# Mutating a minibinder against a bacterial acyl carrier protein

The starting design is a helical minibinder of 70 residues, modelled against a bacterial acyl carrier protein.

Target sequence: MSASQQPPTSSADATAREISEWLKKYMSELLSLPASDINTATTFDRYGLDSSAAVGMTGDLGDWLGIEVDTAAPYEHPTIEKLSRALASDKRLLARRAAQAGKATGS

Starting design: GPSLDELARDDPEEFARRYREFLRENGIDPENEDEAEEALARLAKQNPRYAPYYYYFLKKRRERAEAAAA

Predicted complex (target, then binder):
């Protein structure tokens, strides 16, 4: 699925789901809850993720994605759902993933 | 002592005093909003414990912009 993209259910949707799953796993480990118990519409603040932990998460997320994630991103997009959608449309991420075609990480 | 996140919640006057001192210590002029925002973002990225100062600046900047537009 790499041709021109007409409908909104494109590779951006797949990227958003991938990021959402990463964030659920991250929050699961941080909060010691099963990932299946993480609600993607609940705010980070409601889960007790303070500003310092949120900025730390952007560092880890950026390391995984291979781009610099804005430290304000969890402030501006305060749920897994919102943050994953915002990042899935990030032009730097789209360019990096296009360049990565067929390879994810240092293997 | 309390984290900056705890202080911002529990003693906002003391938080605001420390915020102003932090700006002074780091040579940040809050009237130069674009440069101040970039400096605070960099400091919070380098040390996430300073994220509350950065998020506080963002909140204040938004409030000033909204007041000016009214």
């Amino acid at each position: 699925m790499s041709a021109s993209q007409q409908p909104p259910t494109s590779s951006a949707d797949a990227t958003a789901r991938e990021i959402s799953e990463w964030l659920k796993k991250y929050m699961s480990e941080l909060l010691s809850l099963p990932a299946s118990d993480i609600n993607t519409a609940t705010t980070f603040d409601r889960y007790g993720l303070d500003s310092s932990a949120a900025v730390g998460m952007t560092g880890d997320l950026g390391d995984w994605l291979g781009i610099e994630v804005d430290t304000a991103a969890p402030y501006e997009h305060p749920t897994i759902e919102k943050l994953s959608r915002a990042l899935a449309s990030d032009k730097r991420l789209l360019a990096r993933r296009a360049a990565q075609a067929g390879k994810a990480t240092g293997s | 002592g309390p984290s900056l996140d705890e202080l911002a919640r529990d003693d906002p006057e003391e938080f605001a005093r420390r915020y102003r001192e932090f700006l002074r210590e780091n040579g940040i002029d809050p009237e130069n909003e674009d440069e101040a925002e970039e400096a605070l973002a960099r400091l919070a990225k380098q040390n996430p414990r300073y994220a509350p100062y950065y998020y506080y600046f963002l909140k204040k900047r938004r409030e000033r912009a909204e007041a000016a537009a009214a």

The binder lays its fourth helix across the target. Its Pro48, Ala51 and Pro52 cover a helical patch formed by target Ser51, Ser52 and Val55, while its Tyr54, Tyr55 and Leu58 reach toward target Thr71, Ala72 and Tyr75. From the first helix, binder Asp5 hydrogen bonds to both target serines, and from the third, Lys45 forms a salt bridge with target Glu68.

All structures here are computed, and each change in binding reflects how a predictive model rates the interface, not a measurement. Every candidate is built on the running best and compared with it.

## Lysines at the rim

K45R leaves predicted affinity about the same. Arginine keeps the lysine's salt bridge to target Glu68 and its packing against Glu68 and Thr71, so either positive side chain seems to serve. The starting design remains the running best.

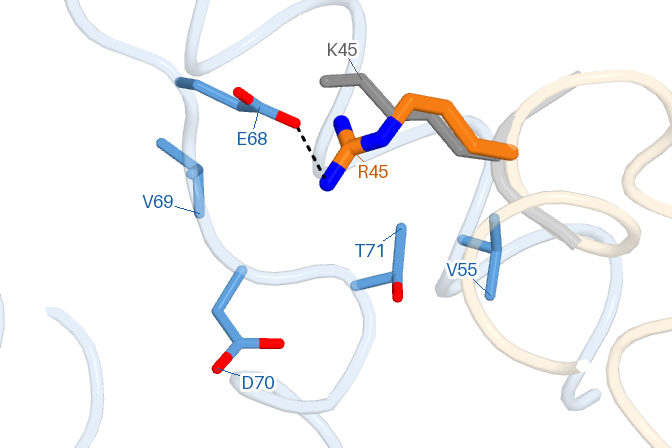
K45R near target Glu68 and Thr71, with the old side chain in gray, the new one in orange and target residues in blue. Here and below, any dashes link polar atoms that lie close in one sampled model; the text goes by what most predictions agree on, which may be fewer bonds.

With K59R, the modelled interaction is essentially unchanged. Binder Lys59 only grazes target Tyr75, so it probably has little to lose. The model cannot place this candidate confidently, and the mutation is set aside.

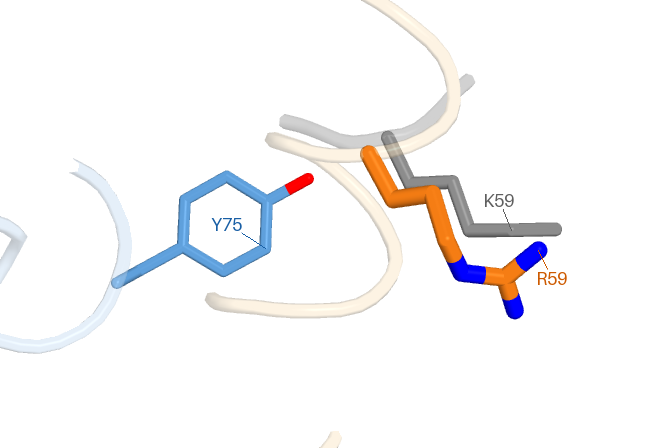
K59R beside target Tyr75.

## The serine patch

D5G+P52E is predicted to destabilize the complex. Glycine removes the binder side chain that hydrogen bonds to target Ser51 and Ser52, and glutamate puts a charge where proline rested on Ser51, not far from target Asp50. Either could be costly, but the candidate has no reliable pose and the two effects cannot be separated.

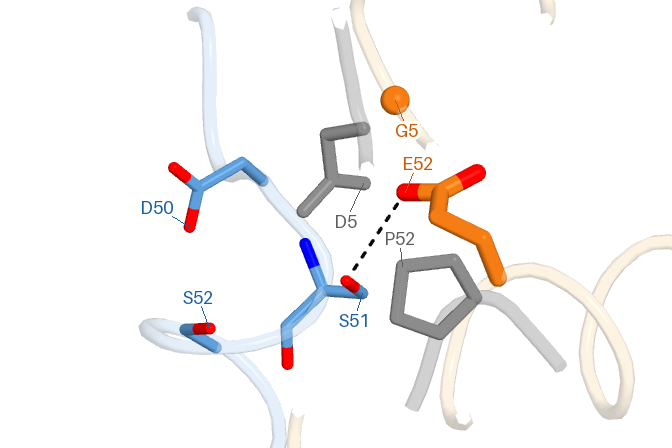
D5G+P52E with target Asp50, Ser51 and Ser52.

Predicted affinity falls with D5E+A51L. Both binder side chains grow: one at the hydrogen bonds to the target serines, the other where alanine sits against target Ser51 and Val55. Crowding is plausible, though the model settles on no placement that would show it.

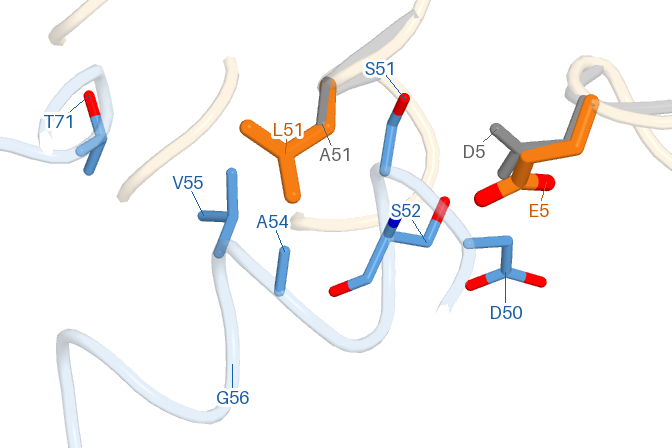
D5E+A51L laid onto the earlier design's pose, near target Asp50, Ser51, Ser52 and Val55.

## The aromatic residues of the fourth helix

Y55F+R62V is expected to reduce affinity. Binder Tyr55 packs against target Ser51, Val55 and Tyr75 and hydrogen bonds to the backbone of Thr71, a bond for which phenylalanine lacks the hydroxyl. Binder Arg62 only brushes target Tyr75. The hydroxyl is the likelier loss, but the mutations come together and the new pose is uncertain.

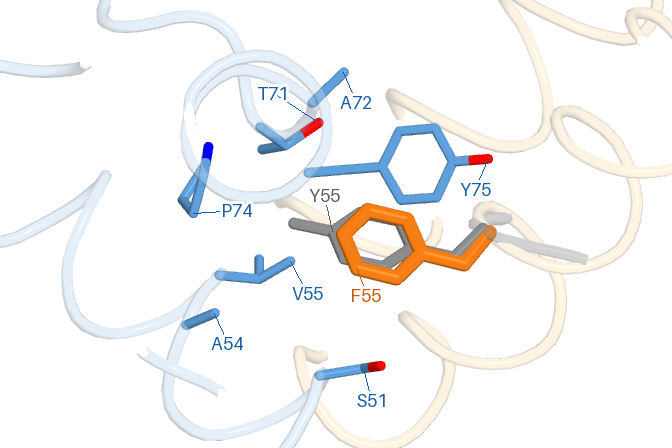
Y55F laid onto the earlier design's pose, among target Ser51, Val55, Thr71 and Tyr75.

Y54F is predicted to stabilize the complex. The ring still lies on target Thr71 and Ala72, and binder Leu58 now packs against Ala72 as well. Unlike its neighbor, Tyr54 makes no hydrogen bond to the target, so removing its hydroxyl may spare a polar group from going unpaired at the interface. This candidate becomes the running best.

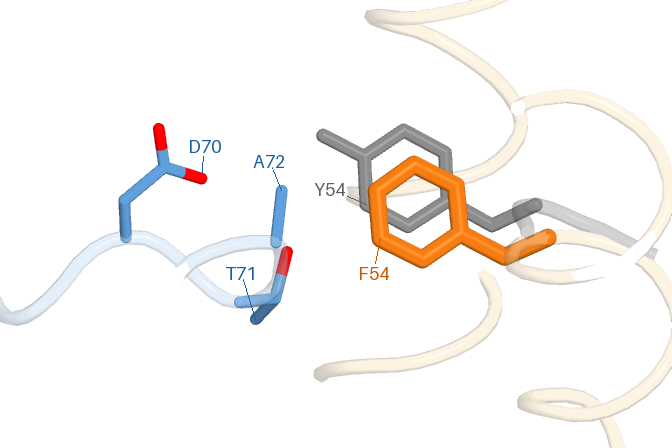
Y54F against target Asp70, Thr71 and Ala72.

## Along the fourth helix and its flanks

The modelled interaction gets much stronger with P48K. Lysine packs against target Ser52 and Val55, but the proline's backbone hydrogen bond to Ser52 disappears. Binder Asp5 also loses its bond to Ser52, and Lys45 its packing on target Thr71. These contacts do not explain the gain. A positive charge may suit this acidic surface, although Lys48 forms no salt bridge. The running best now carries P48K+Y54F.

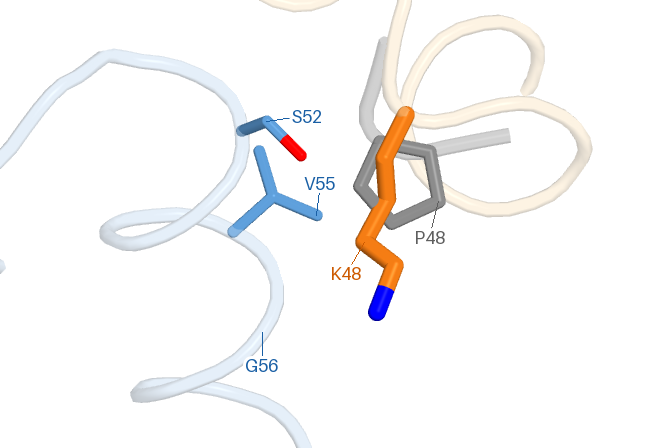
P48K over target Ser52, Val55 and Gly56.

D5N+R62E is expected to hurt badly. It looks reasonable in isolation: asparagine replaces a like-charge encounter with target Asp50 by a hydrogen bond, and binder Glu62 hydrogen bonds to target Tyr75, on which arginine packed. Binder Lys45 and Lys48 gain contacts too. However, binder Tyr55 loses its packing on target Ala54 and Val55, and Pro52 leaves target Ser51. The new polar contacts may not make up for looser central packing.

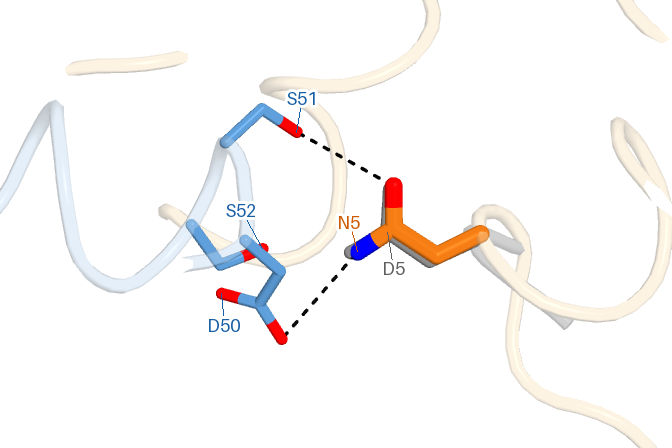
D5N beside target Asp50, Ser51 and Ser52.

A41E+L58D sharply lowers predicted affinity, and no dependable pose emerges. Binder Ala41 is only just in reach of target Thr71, whereas Leu58 covers target Ala72 and Tyr75. Aspartate is a poor match for that largely nonpolar spot, and both mutations add negative charge near a loop carrying target Glu68 and Asp70. Either could contribute.

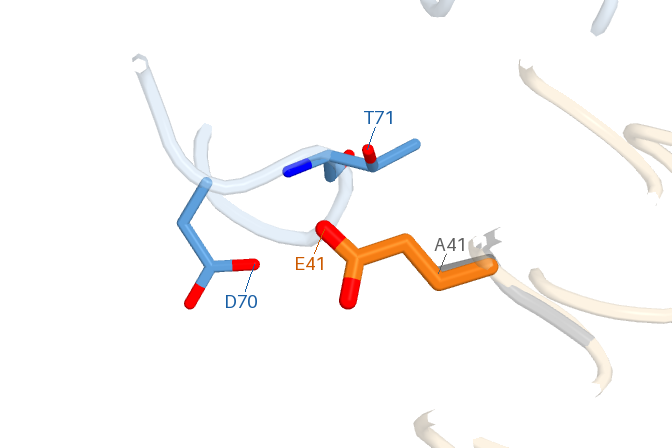
A41E laid onto the earlier design's pose, next to target Asp70 and Thr71.

For L58M+R62M, the model predicts a much less stable complex. Binder Met62 still packs on target Tyr75, and Lys48 gains contact with target Gly56, but Met58 loses Tyr75 and hardly reaches Ala72. Branched leucine may fill this site better than flexible methionine, though losing the arginine's charge could also matter.

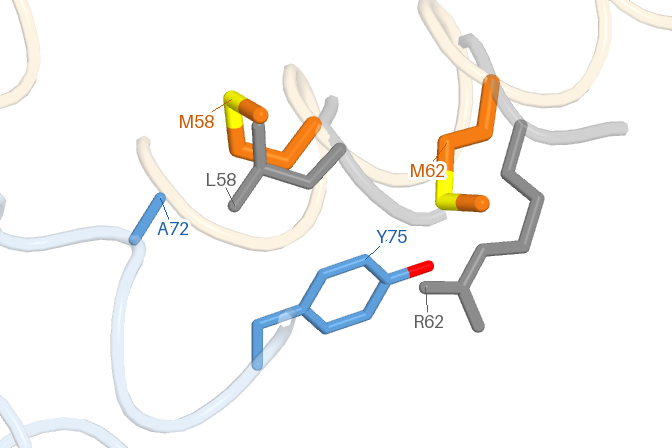
L58M+R62M with target Ala72 and Tyr75.

G1S+P52A is expected to enhance affinity greatly. Binder position 1 has no lasting target contact as either residue, and Ala52 touches target Ser51 more lightly than proline did, so the contacts offer no explanation. Replacing a helical proline with alanine restores a backbone NH and may help the fourth helix hold its shape, but neither mutation is tested alone. Both join the running best.

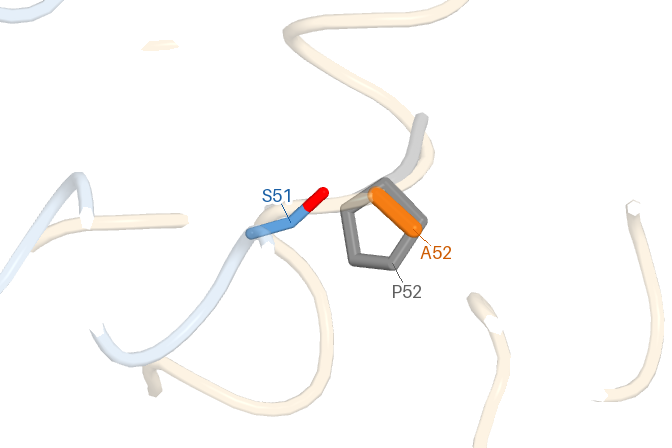
P52A next to target Ser51.

## Side-chain size at the contact face

D5E on its own makes the modelled interaction much weaker. Glutamate keeps the hydrogen bonds to target Ser51, including its backbone, but packs against target Asp50 instead of Ser51. Keeping the same charge and bonding partner is not enough here, which suggests that the shorter reach of aspartate matters.

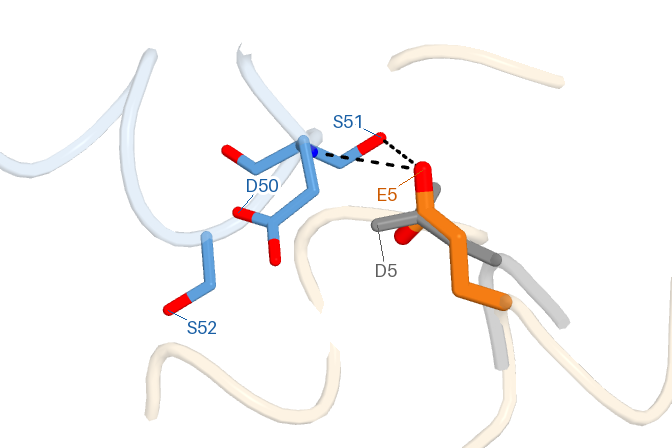
D5E with target Asp50, Ser51 and Ser52.

Predicted affinity drops steeply with F54L. Phenylalanine covers target Thr71 and Ala72, while leucine scarcely meets Thr71. Small gains elsewhere, including a backbone hydrogen bond between binder Ala52 and target Ser51, do not compensate. Together with Y54F, this suggests that the loop favors a broad, flat, nonpolar ring.

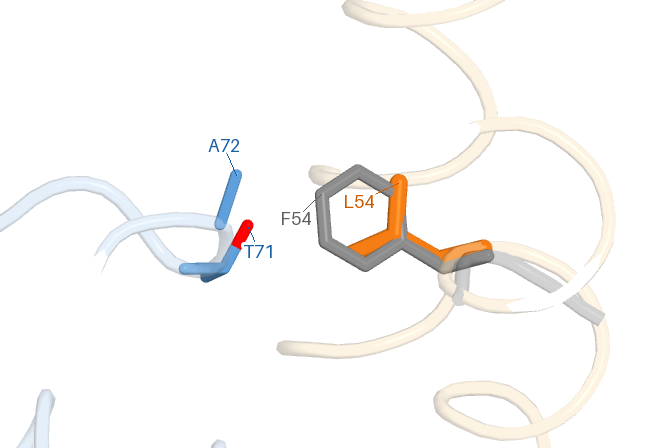
F54L against target Thr71 and Ala72.

A51L, now without an accompanying mutation, is predicted to destabilize the complex severely. Binder Ala51 fits against target Ser51 and Val55, and with leucine the model finds no convincing arrangement. The gap is probably too narrow for a bulky group, even a hydrophobic one.

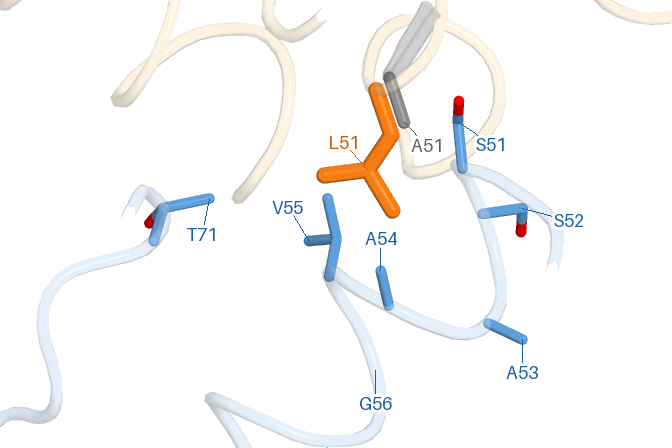
A51L laid onto the earlier design's pose, among target Ser51, Ser52, Val55 and Thr71.

A51G makes little difference to predicted affinity. Glycine keeps only faint contact with target Ser51 and Val55, so the alanine's methyl group seems to contribute little, and being small may be its main job. The running best keeps alanine.

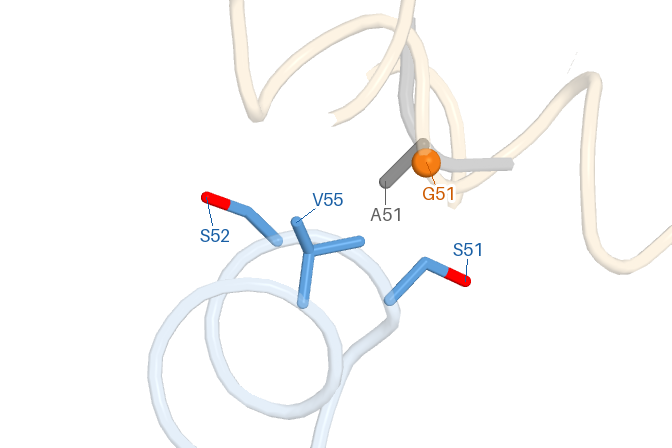
A51G facing target Ser51, Ser52 and Val55.

A51R is expected to reduce affinity substantially. Arginine brings a long, charged side chain to the spot where alanine meets target Ser51 and Val55, and the binder's placement becomes uncertain. Since leucine and arginine differ in chemistry yet fare alike, while glycine is tolerated, size is the simplest explanation.

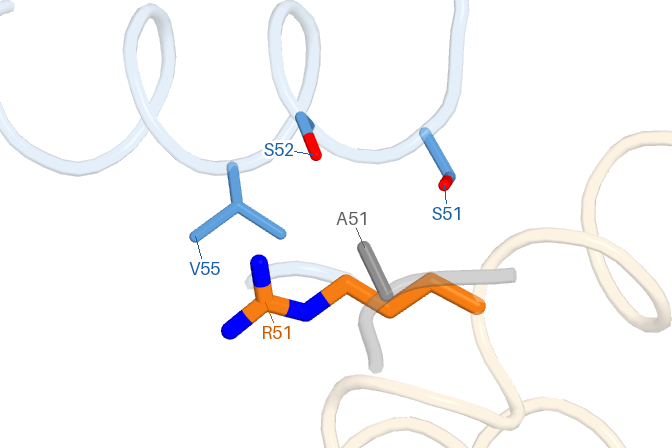
A51R facing target Ser51, Ser52 and Val55.

## Around target Val55 and Ser51

The modelled interaction gets far weaker with A44I+Y55M, and the pose is unreliable. Binder Ala44 lies at the edge of target Val55, where isoleucine adds bulk. Methionine removes both the ring that spans target Ser51, Ala54, Val55 and Tyr75 and the hydroxyl available to the Thr71 backbone. That loss is a likely cause, but A44I may share the blame.

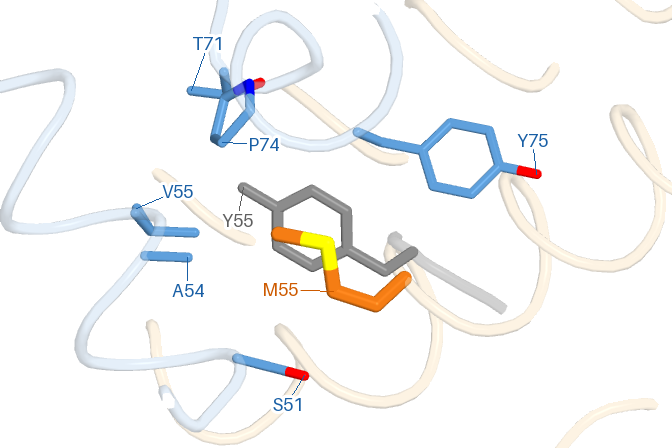
Y55M among target Ser51, Ala54, Val55, Thr71 and Tyr75.

K48G causes a large fall in predicted affinity. In the running best, binder Lys48 stretches over target Ser52, Val55 and Gly56. Glycine has no side chain to cover them, and the candidate cannot be positioned with confidence. The benefit of P48K therefore seems to depend on what lysine supplies, beyond simply removing proline.

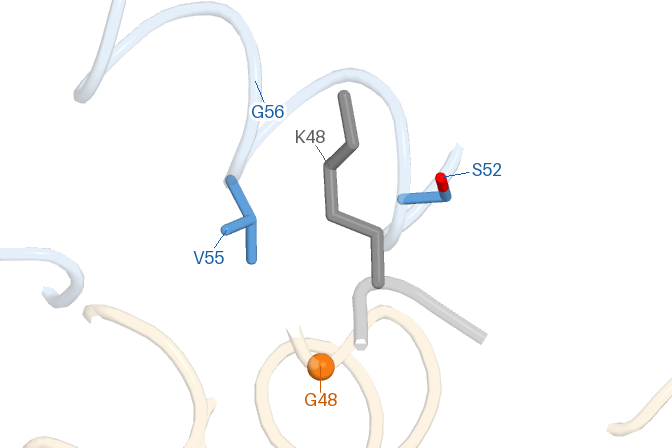
K48G laid onto the earlier design's pose, over target Ser52, Val55 and Gly56.

D5P is expected to hurt considerably. Proline cannot reproduce the aspartate's side-chain hydrogen bonds to target Ser51, and it may also distort the binder's first helix. With no trustworthy pose, both remain inferences.

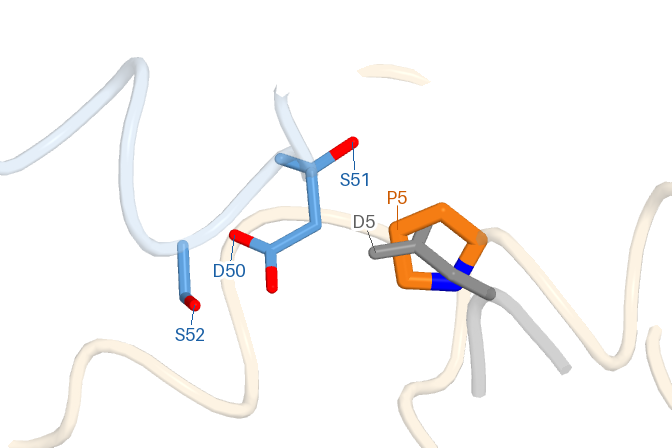
D5P near target Asp50, Ser51 and Ser52.

## What the target favors

The best design overall carries G1S+P48K+P52A+Y54F. It has a confidently modelled interface and is predicted to bind much more strongly than the start.

Final design: SPSLDELARDDPEEFARRYREFLRENGIDPENEDEAEEALARLAKQNKRYAAYFYYFLKKRRERAEAAAA

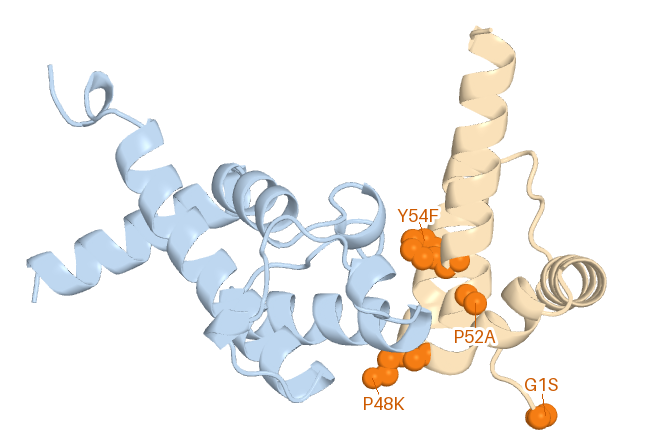
The whole final complex, with the target in pale blue, the binder in pale orange and side chains that differ from the start as orange spheres.

The predictions favor a binder helix that fits closely from the target's serine patch to Tyr75. Binder position 48 does best with lysine lying over target Ser52, Val55 and Gly56. Position 51 needs to stay small, as alanine or glycine, and position 54 prefers phenylalanine against target Thr71 and Ala72. Alanine at 52 is favored with serine at 1, though their shares are unknown.

At the flanks, binder position 5 favors aspartate bonding to target Ser51, despite the nearby Asp50, and position 45 accepts lysine or arginine opposite target Glu68. Binder Tyr55, with its broad packing and bond to the target backbone, is worth keeping, as are Leu58 and Arg62 on target Tyr75, although these are only changed in paired mutations.

The predictions argue against bulk at binder position 51, glycine at 48, loss of the ring at 54, and even a conservative replacement of Asp5. Every candidate that adds an acidic residue to the binder's third or fourth helix also fares worse in the model, so extra negative charge there calls for caution.